The target is guanylate kinase from Actinomycetota: MGSSTAKPVFVITGTSGEGKSTLARRLVERMPELQLAVSATTRPQRPGEVDGRDYWFISEDEFDRRLGEDDFLEWVELPWGPGYRSGTLLSEIERIRGKGRAPLLEIETTGALAVHDRVPGAVTIFVTAPSREELEKRLRSRATENEGEIEERLDAAEQQLELESAFDHRIVNDDFERAFSELEEIVRGDLECAGTIPARDPSTR

The starting binder is an antibody Fv: VH: EVQLVQSGAEVKKPGASVKVSCKASGYTFTRHDIHWVRQAPGQGLEWMGRINPYYDVTNYAQKFQGRVTMTRDTSISTAYMELSRLRSDDTAVYYCARGQFAYWGQGTLVTVSS VL: QSVLTQPPSVSEAPRQRVTISCSGSSSNFEDYDMHWYQQLPGKAPKLLIYYNDERLAGVSDRFSGSKSGTSASLAISGLQSEDEADYYCAADIDDNIGVVFGGGTKLTVL

Computed backbone of the complex, before any changes:
Amino acid sequence: MGSSTAKPVFVITGTSGEGKSTLARRLVERMPELQLAVSATTRPQRPGEVDGRDYWFISEDEFDRRLGEDDFLEWVELPWGPGYRSGTLLSEIERIRGKGRAPLLEIETTGALAVHDRVPGAVTIFVTAPSREELEKRLRSRATENEGEIEERLDAAEQQLELESAFDHRIVNDDFERAFSELEEIVRGDLECAGTIPARDPSTR
Amino acid sequence: EVQLVQSGAEVKKPGASVKVSCKASGYTFTRHDIHWVRQAPGQGLEWMGRINPYYDVTNYAQKFQGRVTMTRDTSISTAYMELSRLRSDDTAVYYCARGQFAYWGQGTLVTVSS
Amino acid sequence: QSVLTQPPSVSEAPRQRVTISCSGSSSNFEDYDMHWYQQLPGKAPKLLIYYNDERLAGVSDRFSGSKSGTSASLAISGLQSEDEADYYCAADIDDNIGVVFGGGTKLTVL
């Protein structure tokens, strides 16, 4: 029962926006063997958000208590506010595995690096934009941004490209359906190797 | 109360390195990021990078990649920023900040001149 | 140049209201949350407003923030001489890795 009972943890990180979150949601829709983990956060709940669905909303004191007890798989400080933090509780991983599913984390790159470095067997996937040259071409063709704004956004994208080499897999979100197919193959393959789903017969594909 | 106390002013020649310290007190050092921001004379604020002192994970502004190193020593609740291959346009006040810029150090003037 | 554009200076008489703008021409600006800092001469910056309109504890209710479309604003009512400072807007860069500051606005109280 040892390592074979530990469903693999999957991590999706990378550029924000429709690509990463949409890929993760569609993957969970297609693969009932996965469940998207709900992050804990100390930032205040916003109108329309639901505790336990969008986030586990907890106090700063509770966050600190759990940090002191080593209850987080990963955590990050949010870039804004009076020091708000978010993270993935070990109890959330246990909750998902208790349902017989593999946890899927969609998280910020600092937390994703922490999982990659500290969680044996985690499968980390970086979703990235097309090449810097193509991104520059798209930004310049809009003609609504000044040169300084274009350069600053390109510089941020370059930092992201440098980070992606730290992760197990890289997916370029050049075409959503192509990127999703690649993502699904990576995840399905690792679930089959872990025995979470039956191996597919290669002769019938 | 939360305090960030930085090392004193430095005068450096072009090509040298400088290492600025930021000692934290009033909270558990490993539970919040430390950011570094600089401000050249008469200029605006420029983000340099951050460190998560629990994981020892850093992110640097692209402009400083290859020249900046951010470290920490958790035993003395201190963060460090080292900037190498200094040039005259690195003359600035360097700040550390915690809690997404809610708490700031007093600043450290680094002057680079020949 | 900065992604975030602020007027270099504004001025207004005591007890009046002033608004400091912060804008971006990028379609991504609507996705950014805006934050505002005050910097008194010779001092470190001080956070006033975060997440567009949330006032940090201890900051006077004379300060307020708002954001709409491609523009954000810091409003200061009941101007006092101690409000004379530089004011910066700020936002995180995509994926929450980095931070960008606006160029700053010098407020003069006449």
């Amino acid at each position: 029962m040892g390592s074979s009972t530990a469903k693999p943890v999957f991590v999706i990180t990378g550029t924000s926006g429709e690509g990463k979150s949409t890929l993760a949601r569609r993957l969970v829709e297609r693969m009932p063997e996965l469940q998207l983990a709900v992050s804990a956060t100390t930032r205040p709940q916003r109108p329309g958000e639901v505790d336990g669905r969008d986030y586990w909303f907890i106090s700063e004191d509770e966050f600190d208590r759990r940090l002191g007890e080593d209850d987080f798989l990963e955590w990050v400080e949010l870039p804004w506010g009076p020091g708000y933090r978010s993270g993935t509780l070990l109890s959330e991983i246990e909750r998902i595995r208790g349902k017989g599913r593999a946890p899927l984390l969609e998280i910020e790159t600092t937390g994703a690096l922490a999982v990659h470095d500290r969680v044996p067997g985690a499968v980390t996937i970086f979703v990235t934009a097309p090449s810097r040259e193509e991104l520059e071409k798209r930004l310049r063709s809009r003609a609504t941004e000044n040169e300084g704004e274009i350069e600053e956004r390109l510089d941020a994208a370059e930092q992201q490209l440098e980070l992606e080499s730290a992760f197990d897999h890289r997916i370029v979100n050049d075409d959503f359906e192509r990127a999703f197919s690649e993502l699904e193959e990576i995840v399905r393959g690792d679930l089959e190797c872990a025995g979470t789903i039956p191996a597919r017969d290669p002769s019938t594909r | 109360e939360v305090q960030l106390v930085q090392s004193g002013a430095e005068v450096k020649k072009p090509g040298a390195s400088v290492k600025v310290s930021c000692k934290a007190s009033g909270y558990t050092f490993t539970r919040h990021d430390i950011h570094w921001v600089r401000q050249a004379p008469g200029q605006g604020l420029e983000w340099m990078g951050r460190i998560n002192p629990y994981y020892d994970v850093t992110n640097y502004a692209q402009k400083f990649q290859g020249r900046v190193t951010m470290t920490r020593d958790t035993s003395i609740s201190t963060a460090y920023m080292e900037l190498s291959r200094l040039r005259s346009d690195d003359t600035a006040v360097y700040y550390c900040a915690r809690g997404q810029f809610a708490y700031w150090g007093q600043g450290t003037l680094v002057t680079v001149s020949s | 140049q900065s992604v975030l554009t602020q007027p270099p200076s504004v001025s207004e008489a005591p007890r009046q209201r002033v608004t400091i703008s912060c804008s971006g021409s990028s379609s991504n600006f609507e996705d950014y949350d805006m934050h505002w800092y005050q910097q008194l001469p010779g001092k470190a910056p001080k956070l006033l407003i975060y997440y567009n309109d949330e006032r940090l504890a201890g900051v006077s209710d004379r300060f307020s923030g708002s954001k709409s479309g491609t523009s954000a604003s810091l409003a200061i009512s009941g101007l006092q001489s101690e409000d004379e400072a530089d004011y910066y807007c700020a936002a995180d860069i995509d994926d929450n890795i980095g931070v960008v500051f606006g160029g700053g606005t010098k407020l003069t109280v006449l």

Binder residues carry H: for the heavy chain or L: for the light chain, and target residues have no prefix. Numbering is sequential along each chain. The Fv sits over the target's strands and loop from Trp75 to Arg85, and reaches Glu108 and the helix bearing Thr110, Ala114 and Arg118.

All structures and binding effects here are computed, and none is measured. Each variant is made from, and compared with, the best design so far, called the parent.

Problem. H:Tyr55, in CDR-H2, hydrogen-bonds to the Trp75 backbone and rests against Trp75, Ala114 and Arg118. Say what H:Tyr55Arg does to the interaction with the target.

Solution. It loosens the predicted interaction greatly, and the variant cannot be placed reliably on the target. Losing the ring probably costs packing, and a positive charge beside Arg118 may add repulsion.

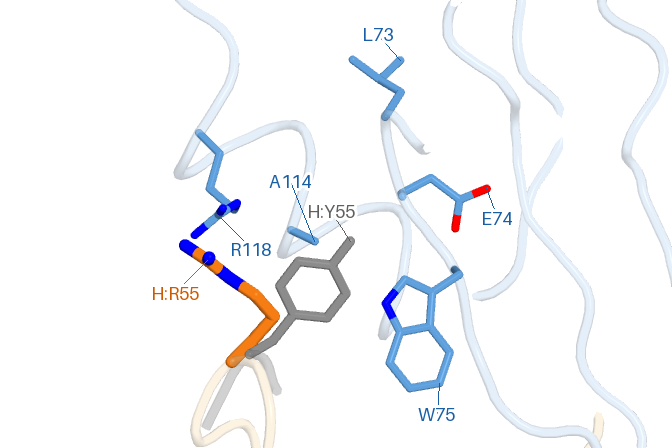
H:Tyr55Arg laid onto the parent's pose near Trp75, Ala114 and Arg118, with the old side chain gray, the new one orange and target residues blue. In every panel, a dashed line is a polar contact in that particular model; the text follows the consensus of the predictions, so the two can differ.

Problem. H:Tyr55Val puts a small, branched hydrophobic residue in place of the same ring against Trp75, Ala114 and Arg118. Judge this variant: does predicted binding drop?

Solution. Yes, it drops steeply, again with no dependable binding geometry. Valine brings no charge, so repulsion cannot explain both results. The shared loss is more likely tyrosine's flat ring and hydrogen bond.

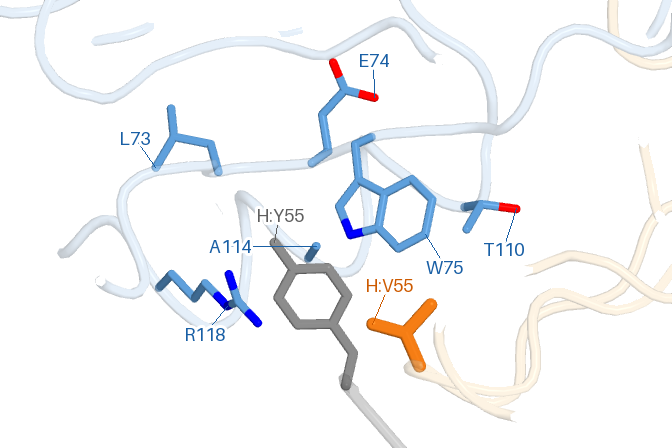
H:Tyr55Val with Trp75, Thr110, Ala114 and Arg118.

Problem. H:Asp33, in CDR-H1, hydrogen-bonds through its backbone to Glu77, which brings their negative charges close. Is H:Asp33Ser a stronger or weaker binder than the parent?

Solution. Weaker, by prediction, and its position on the target becomes uncertain. Removing a like charge should help, so the contacts do not explain this. The aspartate may support the shape of the binder's own loops.

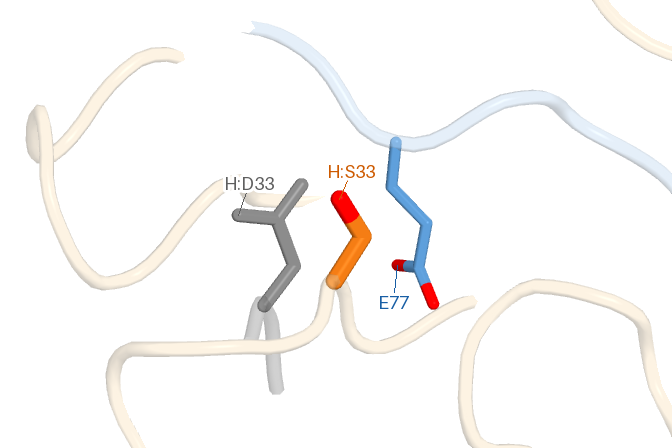
H:Asp33Ser with Glu77.

Problem. L:Asp92, in CDR-L3, lies against Pro79 and Trp80. If L:Asp92Glu were made, would you expect a stronger or weaker binder?

Solution. Neither; the prediction is comparable to before. Glutamate keeps Trp80 but loses Pro79, while L:Tyr37 gains contact with Trp80. One acid probably suits these largely nonpolar rings about as well as the other. The parent stays.

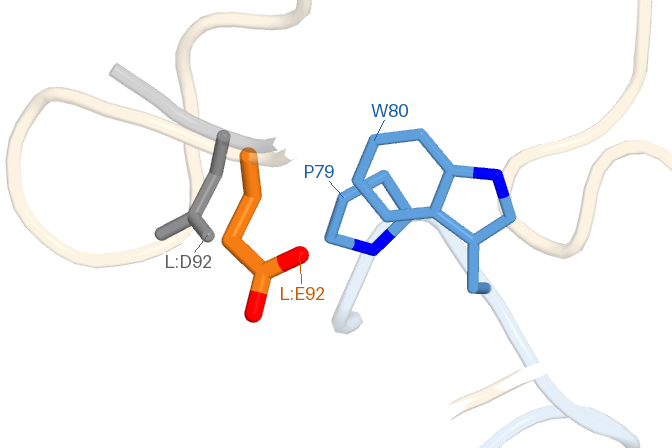
L:Asp92Glu with Pro79 and Trp80, the old binder laid onto the new pose.

Problem. L:Ser27, in CDR-L1, has no lasting contact with the target. Say what L:Ser27Arg does to the interaction.

Solution. Nothing notable; the modelled interaction holds. Even the long arginine finds no consistent partner, so the position seems to lie outside the interface. Serine is retained.

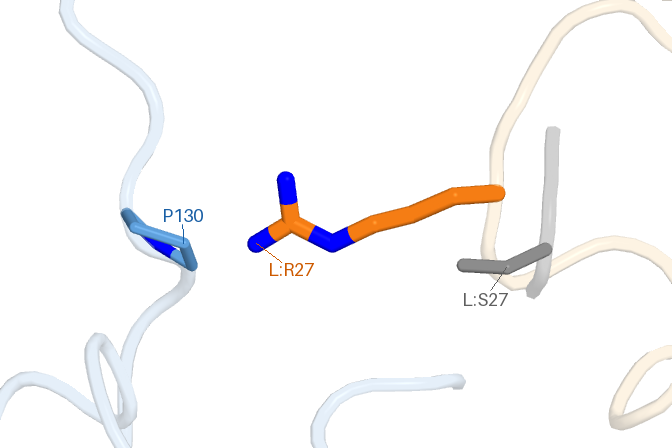
L:Ser27Arg with Pro130, the old binder laid onto the new pose.

Problem. H:Gly99, in CDR-H3, just grazes Glu77, Gly81, Pro82 and Gly83. Judge the H:Gly99Asp variant: does predicted binding drop?

Solution. Yes, sharply, and no trustworthy complex emerges. The new side chain probably crowds the target loop while bringing negative charge toward Glu77. A glycine with little contact can still matter for the room it leaves.

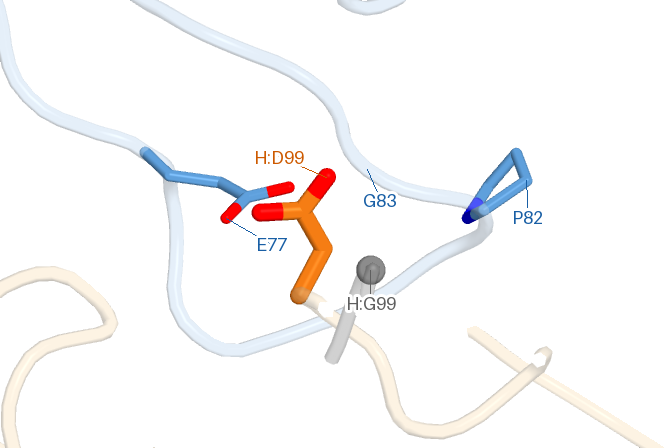
H:Gly99Asp laid onto the parent's pose near Glu77, Pro82 and Gly83.

Problem. L:Asp92Thr swaps the acid against Pro79 and Trp80 for a small neutral residue. Is this variant a stronger or weaker binder than the parent?

Solution. It is predicted to be stronger, and becomes the parent. Threonine touches the same residues, so the gain likely lies in chemistry. It offers the rings a methyl group and avoids the cost of burying a charge, which aspartate and glutamate would both pay.

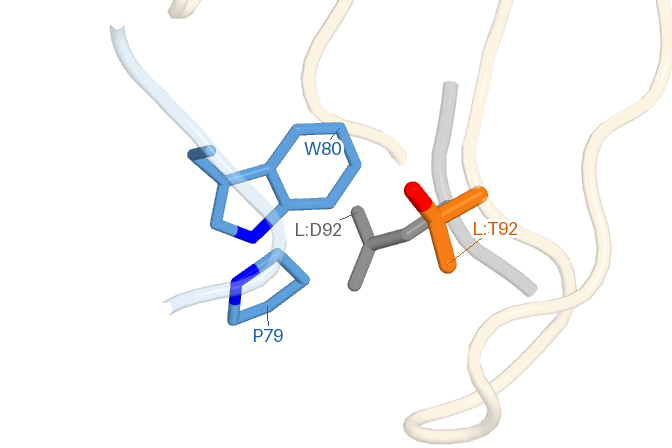
L:Asp92Thr with Pro79 and Trp80.

Problem. H:Asn52, in CDR-H2, only brushes Thr110. If H:Asn52Thr were made, would you expect a stronger or weaker binder?

Solution. Stronger, in the computed result. Threonine settles against Thr110, probably because its compact, branched shape gives a closer fit than the polar amide does. It joins L:Thr92 in the parent.

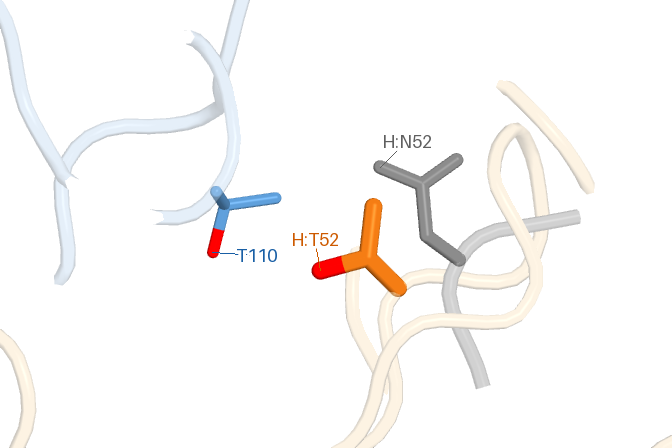
H:Asn52Thr with Thr110.

Problem. L:His35, in CDR-L1, leans on Trp80. Say what L:His35Tyr does to the interaction.

Solution. Little; the predicted interaction holds. Tyrosine keeps that contact and adds a hydrogen bond to the Trp80 backbone. Elsewhere, packing is gained at Glu77, Tyr84 and Arg85, while L:Leu56 loses Pro82. Either ring appears to serve, and histidine stays.

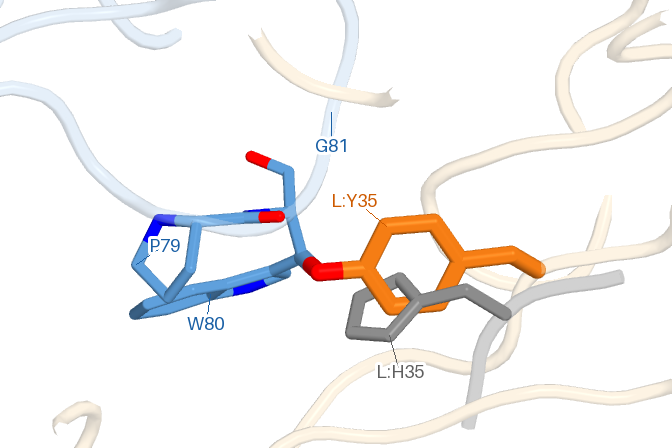
L:His35Tyr with Pro79, Trp80 and Gly81.

Problem. In the parent, L:Leu56 of CDR-L2 sits against Pro82. Judge the L:Leu56Tyr variant: does predicted binding drop?

Solution. No, it holds steady. Tyrosine also meets Pro82, which seems to accept either side chain. Elsewhere H:Val57 reaches Leu113 and H:Arg85 forms a salt bridge with Asp155, without net benefit. Leucine is kept.

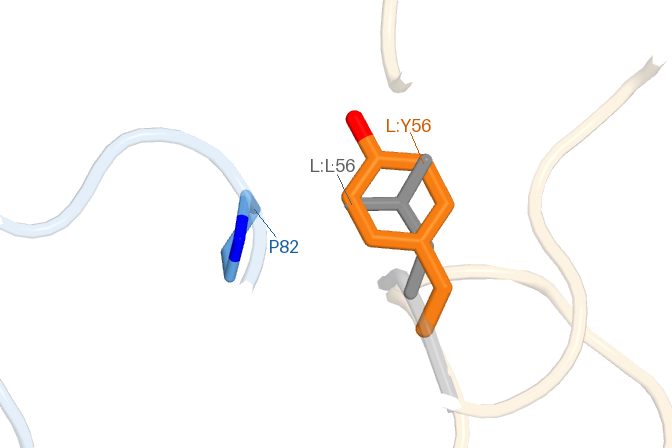
L:Leu56Tyr with Pro82.

Problem. In the current parent, H:Tyr55 hydrogen-bonds to the Trp75 backbone and contacts Trp75 and Ala114. Is H:Tyr55Met a stronger or weaker binder?

Solution. Weaker, as modelled, so tyrosine stays. Methionine keeps Ala114 but loses both the packing and the hydrogen bond at Trp75. Together with arginine and valine, it suggests that neither length nor hydrophobicity alone can stand in for tyrosine.

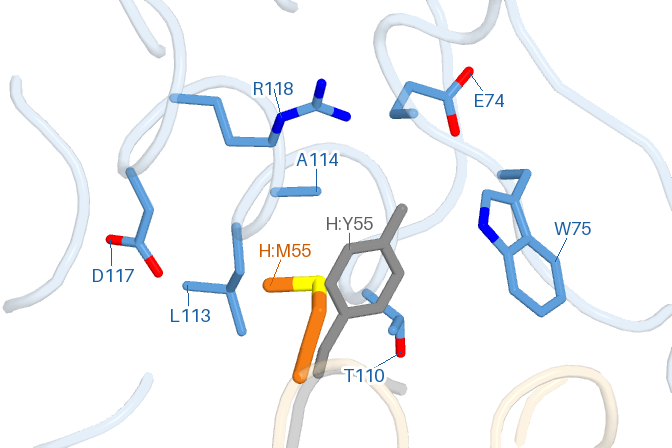
H:Tyr55Met with Trp75, Thr110, Ala114 and Arg118.

Problem. H:Thr52 rests on Thr110. If H:Thr52Asp were made, would you expect a stronger or weaker binder?

Solution. The prediction is weaker, and threonine remains. Aspartate still touches Thr110, but the salt bridge from H:Arg50 to Glu108 disappears. The new acid may compete for that arginine or repel Glu108. Like asparagine, it also lacks threonine's methyl group.

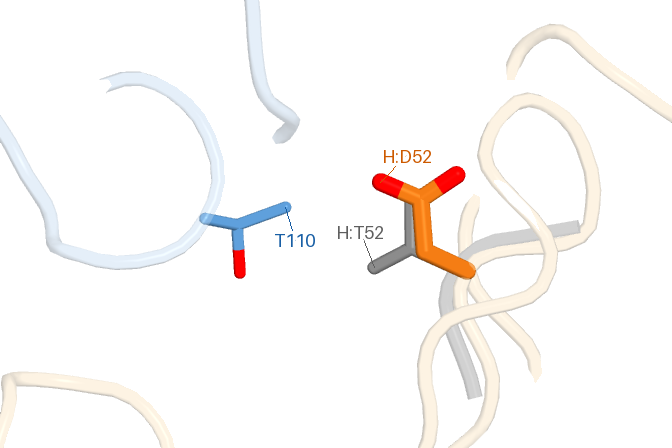
H:Thr52Asp with Thr110.

Problem. H:Gln100, in CDR-H3, hydrogen-bonds to the Leu78 backbone and lies along Pro79, Trp80, Gly81 and Gly83. Say what H:Gln100Asp does to the interaction.

Solution. It tightens the predicted interaction greatly, and this variant becomes the parent. Aspartate gives up glutamine's contacts for a backbone-to-backbone hydrogen bond with Gly81. H:Arg31 leaves Asp64 and Leu67, forms salt bridges with Glu60 and Glu77, and hydrogen-bonds to the Gly83 backbone. L:Tyr50 loses its hydrogen bond to Tyr84.

The shorter side chain may let the target loop settle against CDR-H3. Since the carboxylate has no evident target partner, the benefit probably comes from this wider rearrangement.

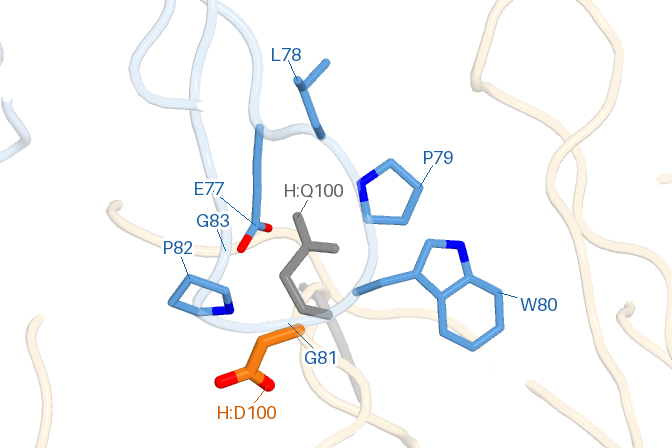
H:Gln100Asp with the target segment from Glu77 to Gly83.

Problem. L:Ile97, in CDR-L3, now lies against Glu108. Judge the L:Ile97Ser variant: does predicted binding drop?

Solution. No, it stays about level, although serine hardly reaches Glu108. Hydrophobic contact with a charged residue probably contributes little here. The parent keeps isoleucine.

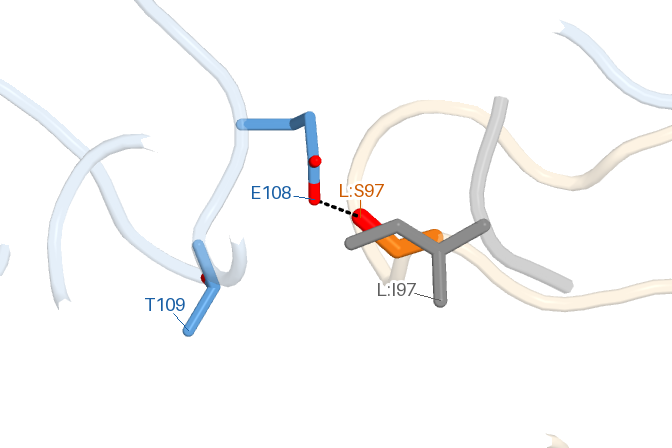
L:Ile97Ser with Glu108 and Thr109.

Problem. H:Gly99 now makes a backbone-to-backbone hydrogen bond with Trp80. Is H:Gly99Glu a stronger or weaker binder than the parent?

Solution. Much weaker, by prediction, so glycine stays. The backbone bond survives and glutamate adds contact with Glu77, Leu78 and Pro79, but those contacts may reflect crowding and repulsion. Only acidic replacements are tried here, so size and charge cannot be separated.

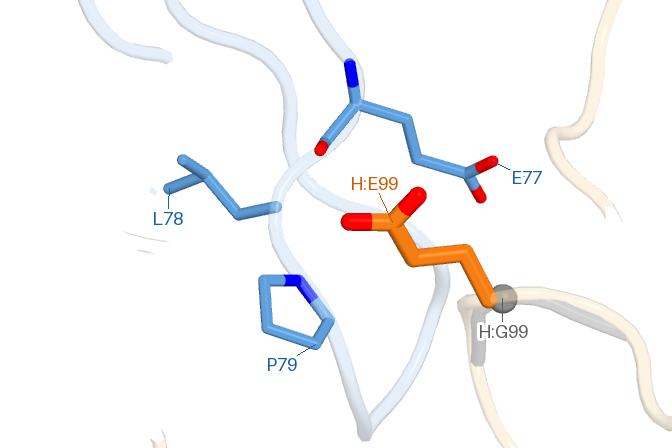
H:Gly99Glu with Glu77, Leu78 and Pro79.

The best design overall is H:Asn52Thr/H:Gln100Asp/L:Asp92Thr, with a confidently modelled interface and far stronger predicted binding than the start: VH: EVQLVQSGAEVKKPGASVKVSCKASGYTFTRHDIHWVRQAPGQGLEWMGRITPYYDVTNYAQKFQGRVTMTRDTSISTAYMELSRLRSDDTAVYYCARGDFAYWGQGTLVTVSS VL: QSVLTQPPSVSEAPRQRVTISCSGSSSNFEDYDMHWYQQLPGKAPKLLIYYNDERLAGVSDRFSGSKSGTSASLAISGLQSEDEADYYCAATIDDNIGVVFGGGTKLTVL

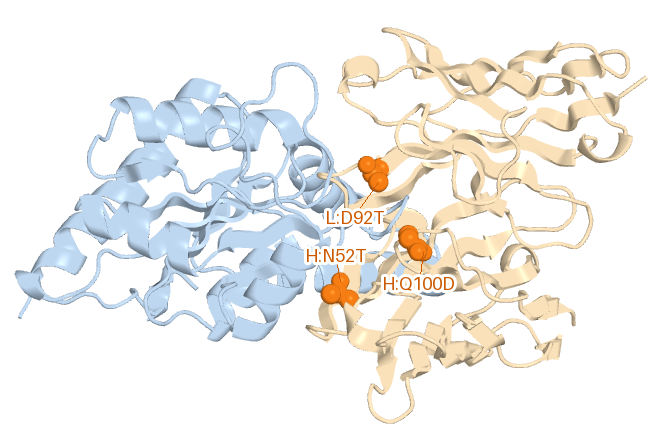
The final complex, with the target pale blue, the binder pale orange and the side chains that differ from the start as orange spheres.

The predictions favor a close fit around the target's Pro79 to Gly81 loop. H:Phe101, L:His35, L:Tyr37 and L:Thr92 surround Trp80, and a small neutral residue at L:92 does better than either acid. CDR-H3 pairs with the loop's backbone, preferring glycine at H:99 and aspartate over glutamine at H:100.

On the Trp75 and Thr110 side, they favor tyrosine at H:55, for its ring and hydrogen bond, and compact, uncharged threonine at H:52. Salt bridges join H:Arg31 to Glu60 and Glu77, and H:Arg50 to Glu108. Others link L:Asp33 to Arg46, L:Asp95 to Lys20, and heavy-chain framework arginines to Glu152 and Asp155, though none of these pairs is tested directly. The replacements tried at L:27, L:35, L:56 and L:97 make little difference.

The predictions argue against acids at H:52 and H:99, against giving up the H:55 tyrosine, and against trading H:Asp33 for serine just to remove a like charge. They also give no reason to prefer a variant merely because it makes more contacts.